Researcher: The target is a DUF86 domain-containing protein, with this sequence: MHDVVVNKIQTLERCLKRIEEEYVGSEDTFEENYTKQDSVILNLERASQATIDMATHIVKVKGLGLPNTSRELFDLLLENHIISEDVCKQMQGMVGFRNIAVHDYQNLNLEIVVAIVENHLGDFHAFIKEVFSGYLDKK

The starting minibinder is: QISSINRARAKEIYELIKKKARKEGFVIILSKRQLNIALDALAKVSGGYTIEVEKDSTAFILRVKDKNVTWSLLFSNGRVYTSERENESEQ

Backbone model:
């Protein structure tokens, strides 16, 4: 009944682990290492997609609405008290990153990638925590 | 009268959680930081609690409930997520 969301949490956590494995200890050389950059960007894209998939599943199962965009998925979760406003904004930001990474890779700013890795991976964990509290743990 | 559970009692509940998880085929391994997060949450549980377990092939959810508070643990891929909520008043 909640197996899809749990499976996506595990996918997301694997992506975050891979990012840390590539970046931690290589910070000084990351800007010169195109292989690590590609790996990190791919895993950020996959992590962001996993949050979209989780939100899509929750919106469908709970009948929360018919979103026209991936951003609207998170608005629906917020409106239904599953996630906080801060987490909603954070995930919508990750959707923005994912869209650039998928459709406009040559214009992807490496400084944004580094900022996400250094300061915003915790945003994914915050989303997982709120989905656990607001969806999986709800009786 | 004070109902808060001290750190020693939180450790006892955590050992029960580990035992229940092992019985279901899961070994809980936490970093020092994650363990402290779990113990801080468990320190709020008073006496007179129950433990409920939910699992599937990939994850383990355990709930510790007293009269006032439900504390929940999601174990997934070597990481713990905790949730705490006040229980609804009895009708």
């Amino acid at each position: 009944m909640h197996d899809v969301v749990v499976n996506k949490i595990q996918t997301l956590e694997r992506c975050l682990k891979r990012i840390e494995e590539e970046y931690v200890g290589s910070e000084d050389t990351f800007e010169e290492n195109y292989t690590k950059q590609d790996s990190v960007i791919l895993n950020l894209e996959r992590a962001s997609q996993a949050t979209i998939d989780m939100a899509t599943h929750i919106v469908k199962v709970k009948g929360l609405g018919l979103p026209n965009t991936s951003r609207e998925l998170f608005d629906l979760l917020l409106e239904n008290h599953i996630i906080s406003e801060d987490v909603c904004k954070q995930m919508q930001g990750m959707v923005g990153f994912r869209n650039i990474a998928v459709h406009d890779y040559q214009n992807l700013n490496l400084e944004i990638v580094v900022a996400i890795v250094e300061n915003h991976l915790g945003d994914f964990h915050a989303f997982i925590k709120e989905v656990f509290s607001g969806y999986l743990d709800k009786k | 009268q004070i109902s808060s559970i001290n750190r020693a009692r939180a450790k006892e509940i955590y050992e029960l959680i580990k035992k229940k998880a092992r019985k279901e085929g899961f070994v809980i391994i936490l970093s020092k930081r994650q363990l402290n997060i779990a113990l801080d949450a468990l320190a709020k549980v008073s006496g007179g609690y129950t433990i409920e377990v939910e699992k599937d092939s990939t994850a383990f959810i355990l709930r510790v409930k007293d009269k006032n508070v439900t504390w929940s643990l999601l174990f997934s891929n070597g990481r713990v997520y905790t949730s705490e909520r006040e229980n609804e008043s009895e009708q």

Modeller: None of these binders has been made or tested; all structures and outcomes are predictions.

Researcher: Binder R79, on strand 4, has no dependable contacts, since the starting design has no reliable pose. Would R79Y be a stronger or weaker candidate?

Modeller: Far stronger, as predicted here, and it becomes the baseline. Y79 rests against target E13, K17 and H125. A neutral ring probably suits this mixed-charge patch better than an arginine beside a lysine.

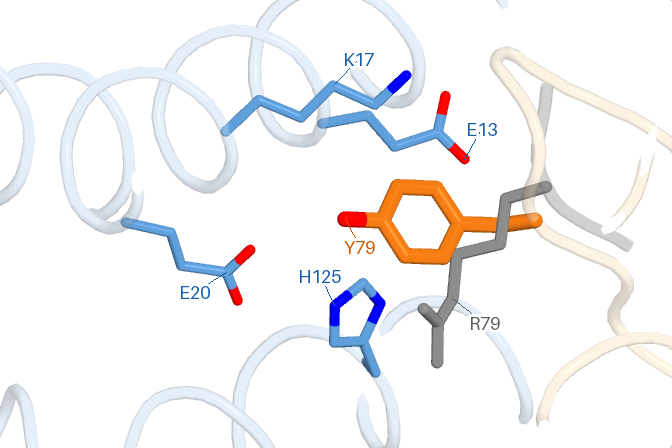
R79Y, with the old side chain gray, the new one orange, and target E13, K17, E20 and H125 blue. Each close-up shows one of several predicted models, with close polar atoms joined by dashes; only those that persist from model to model count as bonds in the text.

Researcher: Binder I61, on strand 2, touches target F132. Which binds more tightly, I61M or the baseline?

Modeller: Neither; they are predicted to be about equivalent, so I61 stays. Methionine keeps that contact and reaches target D137, while binder Y81 also meets target F132. Either hydrophobic side chain seems adequate.

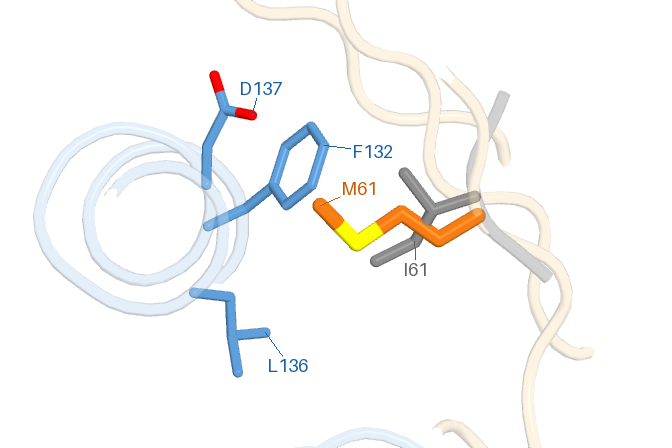
I61M beside target F132, L136 and D137.

Researcher: Binder loop residue N77 touches and hydrogen-bonds to target E13, and its backbone bonds to target K17. Is N77E beneficial?

Modeller: No, it is predicted to be detrimental. Glutamate keeps the backbone bond, touches target Q10 and E13, and forms salt bridges with R14 and K17. Elsewhere, binder T58 bonds to target Q10, and binder D56 nears the like-charged target D3. Replacing E13's hydrogen-bond partner with an acid may outweigh the gains.

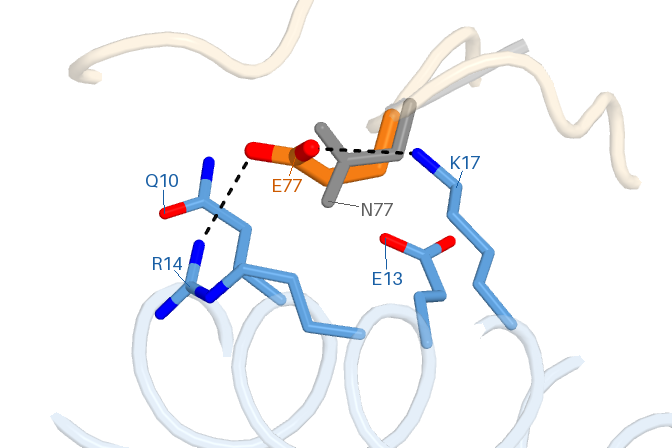
N77E among target Q10, E13, R14 and K17.

Researcher: On strand 4, binder Y81 hydrogen-bonds to target E13 and H125 and lies against H125, I128 and K129. Binder S83 touches target F132, S133 and D137, bonding to the last. Would Y81L+S83Y be stronger or weaker?

Modeller: Far weaker in the prediction, with no reliable pose. Leucine cannot supply the tyrosine's hydrogen bonds, and a ring at 83 may crowd the interface, but this variant cannot separate the two effects.

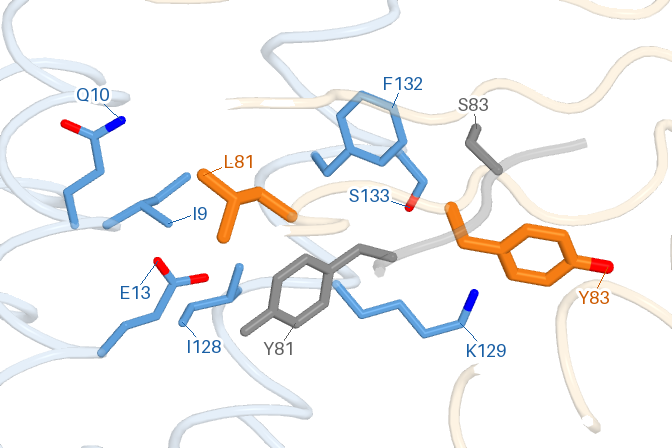
Y81L+S83Y overlaid on the baseline pose, near target E13, I128, K129, F132 and S133.

Researcher: Binder R85, on strand 4, forms a salt bridge with target D137. Which binds more tightly, R85S or the baseline?

Modeller: The baseline is expected to. Serine makes no lasting contact, although binder D56 now touches target M1. Losing the charge pair is the likely cost.

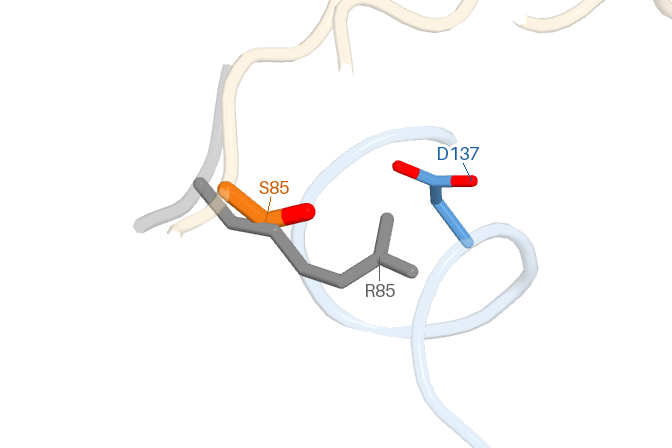
R85S with target D137.

Researcher: Binder S72, on strand 3, touches target F132 and hydrogen-bonds to D137. Does S72A help?

Modeller: No, predicted binding is much worse. Alanine still touches target F132, but the hydrogen bond goes and the pose shifts, suggesting that the hydroxyl helps position the binder.

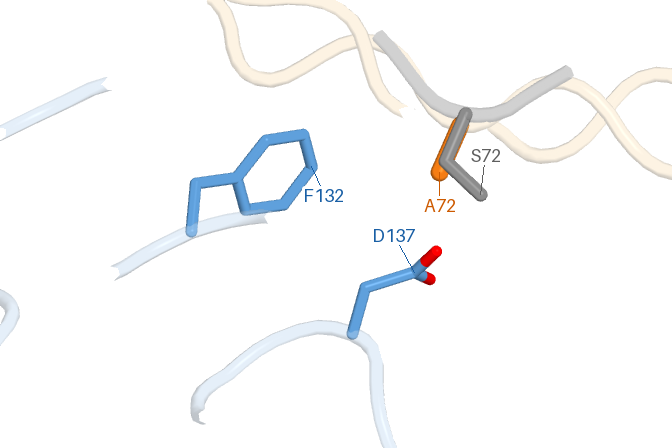
S72A beside target F132 and D137.

Researcher: Binder L74, on the same strand, also leans on target F132. Would L74A be stronger or weaker?

Modeller: Far weaker, as modelled. Alanine still reaches the ring, but probably buries much less of it.

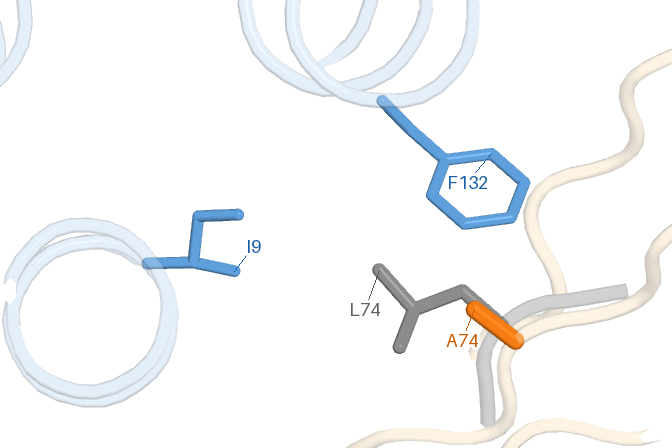
L74A near target I9 and F132.

Researcher: Binder T82, on strand 4, hydrogen-bonds through its backbone to target K129. How does T82Y compare with the baseline?

Modeller: The baseline is predicted to bind far more tightly. Tyrosine keeps the bond and adds packing against that lysine, so the contacts do not explain the loss.

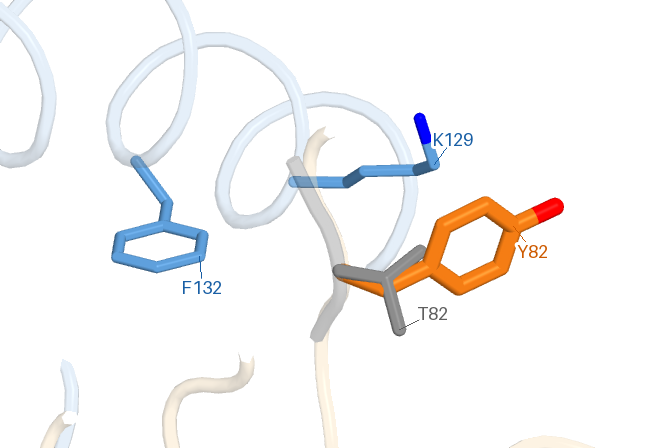
T82Y with target K129 and F132.

Researcher: Back at binder N77, the partner of target E13 and K17, is N77D beneficial?

Modeller: No, it is computed to be very detrimental. Aspartate keeps the backbone bond and gains a salt bridge to target K17, but puts negative charge beside E13. Binder D56 also touches target M1. Both acids fare poorly at 77, plausibly because target E13 prefers a neutral hydrogen-bond donor.

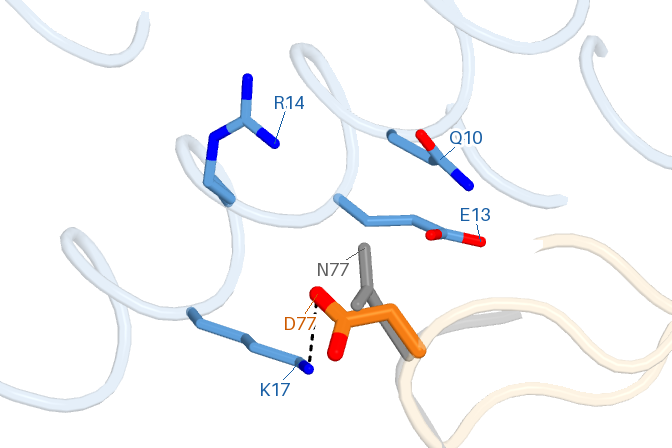
N77D among target Q10, E13, R14 and K17.

Researcher: Binder R63, on strand 2, and R85 both form salt bridges with target D137. Would R63V+R85M be stronger or weaker?

Modeller: Much weaker, by prediction. Neither new residue holds a target contact. Removing both positive partners of the aspartate probably explains it, though each substitution's share is unknown.

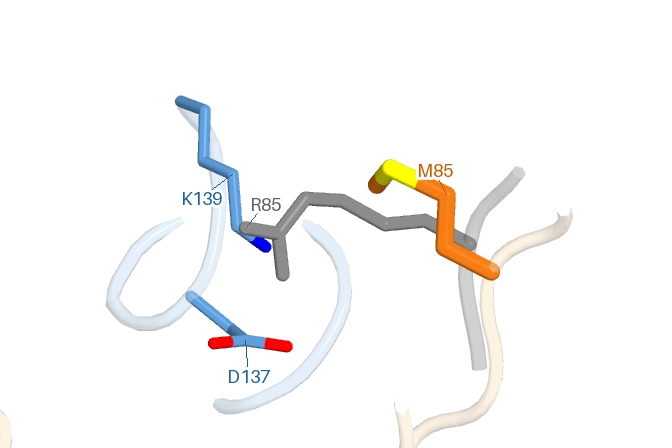
The R85M substitution near target D137 and K139.

Researcher: Binder S83 sits against target F132, S133 and D137. Which binds more tightly, S83Y alone or the baseline?

Modeller: The baseline, by a wide predicted margin. Tyrosine keeps the same partners and the hydrogen bond, while binder D56 approaches the like-charged target D3. The contacts give no clear cause, though bulk may matter. Since S83Y is damaging alone, the earlier pair says little about Y81L.

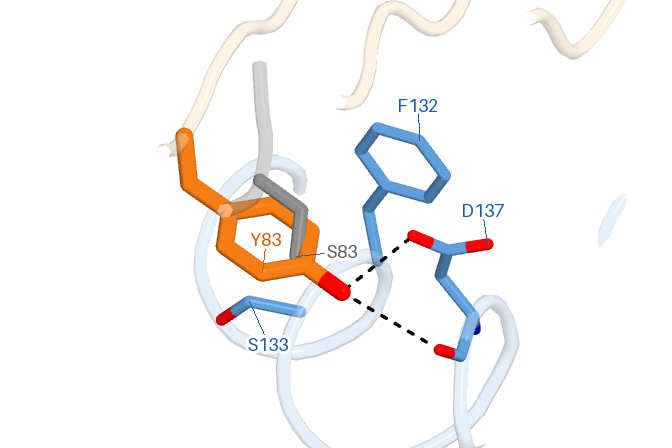
S83Y beside target F132, S133 and D137.

Researcher: R63E reverses a binder charge that pairs with target D137. Is that beneficial?

Modeller: No, it is predicted to be highly detrimental. Glutamate finds a salt bridge with target K139, and binder A59 touches target Q10, but repulsion from target D137 probably dominates.

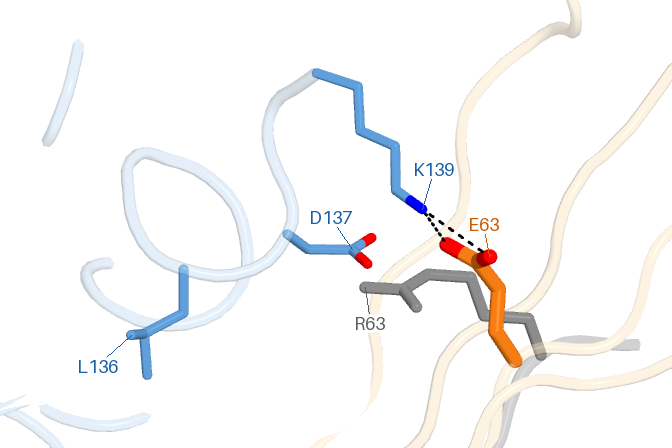
R63E near target L136, D137 and K139.

Researcher: Returning to binder L74, against target F132, would L74V be stronger or weaker?

Modeller: Far weaker in the prediction, with no dependable pose. Together with the alanine result, this suggests that leucine's reach matters, beyond its being hydrophobic.

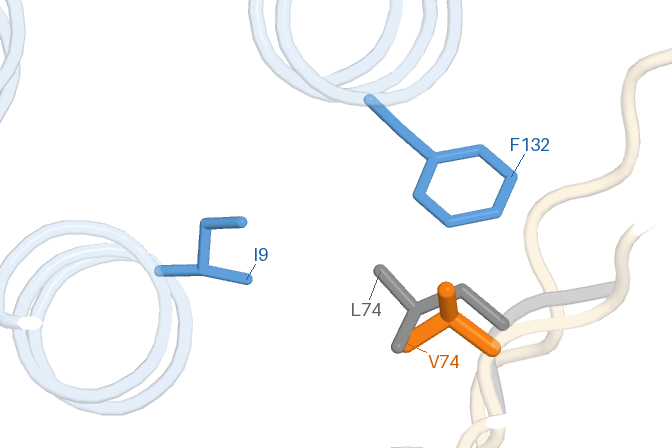
L74V near target I9 and F132.

Researcher: Binder D56, on strand 1, has no persistent target contact. Which binds more tightly, D56I or the baseline?

Modeller: D56I is predicted to, and it becomes the baseline. Isoleucine settles against target H2, D3 and V6, while binder S57 and T58 gain hydrogen bonds to target N7 and Q10, respectively. Swapping an acid for a hydrophobic group near target D3 probably lets this edge close in.

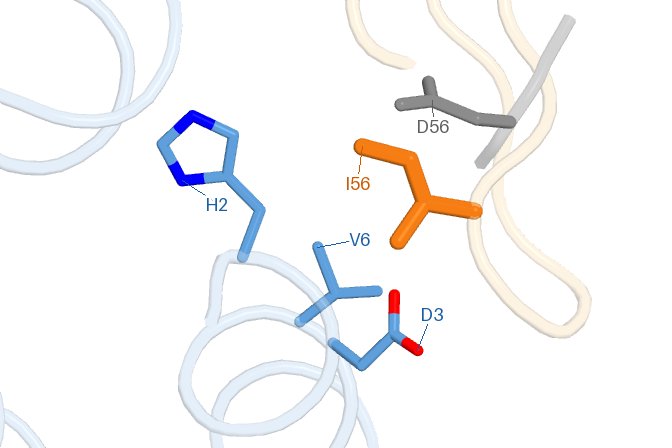
D56I by target H2, D3 and V6, with the earlier binder overlaid on the variant's pose.

Researcher: Binder Y79 touches target E13, K17 and H125, and binder T82 now bonds to target K129 through both backbone and side chain. Is Y79R+T82I beneficial?

Modeller: No, modelled binding falls sharply. Arginine touches and bonds to target H125 only, and isoleucine keeps just the backbone bond. Binder N77 loses its bond to target K17, though binder Y81 gains contact with target F132. The earlier R79Y result suggests that restoring arginine contributes; the effect of T82I is unresolved.

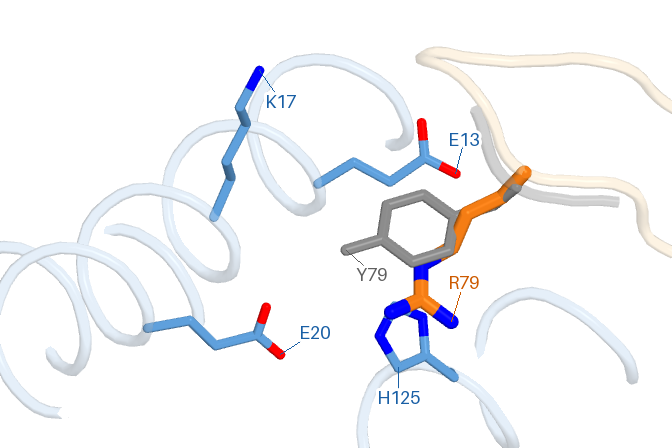
The Y79R substitution among target E13, K17, E20 and H125.

Researcher: Binder loop residue T58 hydrogen-bonds to target Q10, while binder L62, on strand 2, has no lasting target contact. Would T58G+L62A be stronger or weaker?

Modeller: Stronger, by prediction, and both substitutions join the baseline. Glycine bonds to target Q10 through its backbone, and alanine holds no target contact. Binder S57 gains bonds to the backbone of target M1 and D3 and touches V6, while binder I56 loses target H2. Glycine may let the loop fit more closely, but neither substitution can be credited alone.

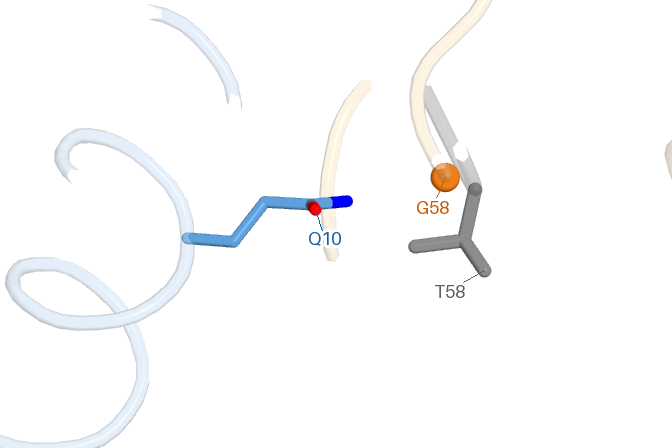
The T58G substitution beside target Q10.

Researcher: Binder S72 touches target F132 and bonds to D137. How does S72L compare with the baseline?

Modeller: The baseline is expected to bind far more tightly, and the variant has no trustworthy pose. Like alanine, leucine lacks the hydroxyl, and it may also be too large.

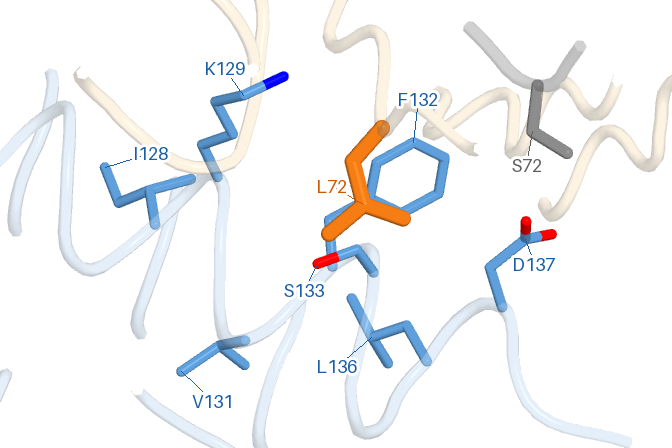
S72L overlaid on the baseline pose, near target F132, S133, L136 and D137.

Researcher: Binder S76, on strand 3, hydrogen-bonds to target E13. Is S76F beneficial?

Modeller: No, it is predicted to be very harmful, leaving no reliable pose. Phenylalanine cannot make that bond and probably crowds the carboxylate.

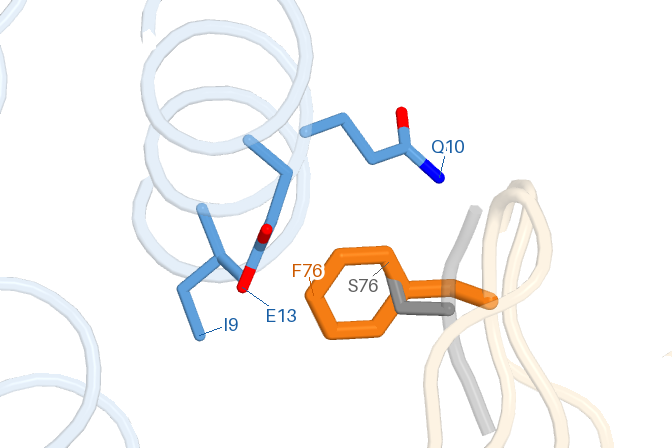
S76F near target I9, Q10 and E13.

Researcher: Which design is best overall?

Modeller: D56I+T58G+L62A+R79Y, which has a confidently modelled interface and is predicted to bind far better than the start: QISSINRARAKEIYELIKKKARKEGFVIILSKRQLNIALDALAKVSGGYTIEVEKISGAFIARVKDKNVTWSLLFSNGYVYTSERENESEQ

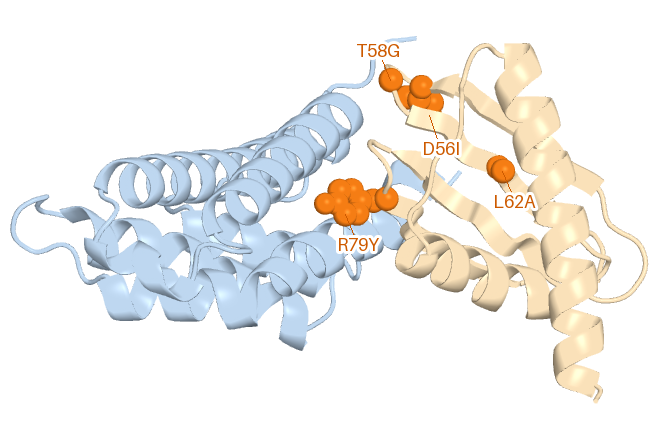
The final complex, with the target pale blue, the binder pale orange and the side chains that differ from the start as orange spheres.

Researcher: What does this target want from a binder?

Modeller: Around target E13, K17 and H125, the predictions favor tyrosine over arginine at binder position 79, alongside neutral hydrogen-bond donors at 76 and 77. Binder Y81 also bonds here, though its own contribution is not isolated.

At target F132, they favor leucine at binder 74 and accept isoleucine or methionine at 61. Around target D137, they favor small serines at binder 72 and 83 and arginines at 63 and 85. In the final model, binder R63 supplies the salt bridge, while R85 bonds to the backbone of target S133 and D137.

Near the target's N-terminus, they favor hydrophobic isoleucine at binder 56, with G58 and A62 taken as a pair. Within the binder, they argue against acids at 63 or 77, shorter side chains at 74, losing the hydroxyl at 72 or the charge at 85, and bulky replacements at 72, 76, 82 or 83.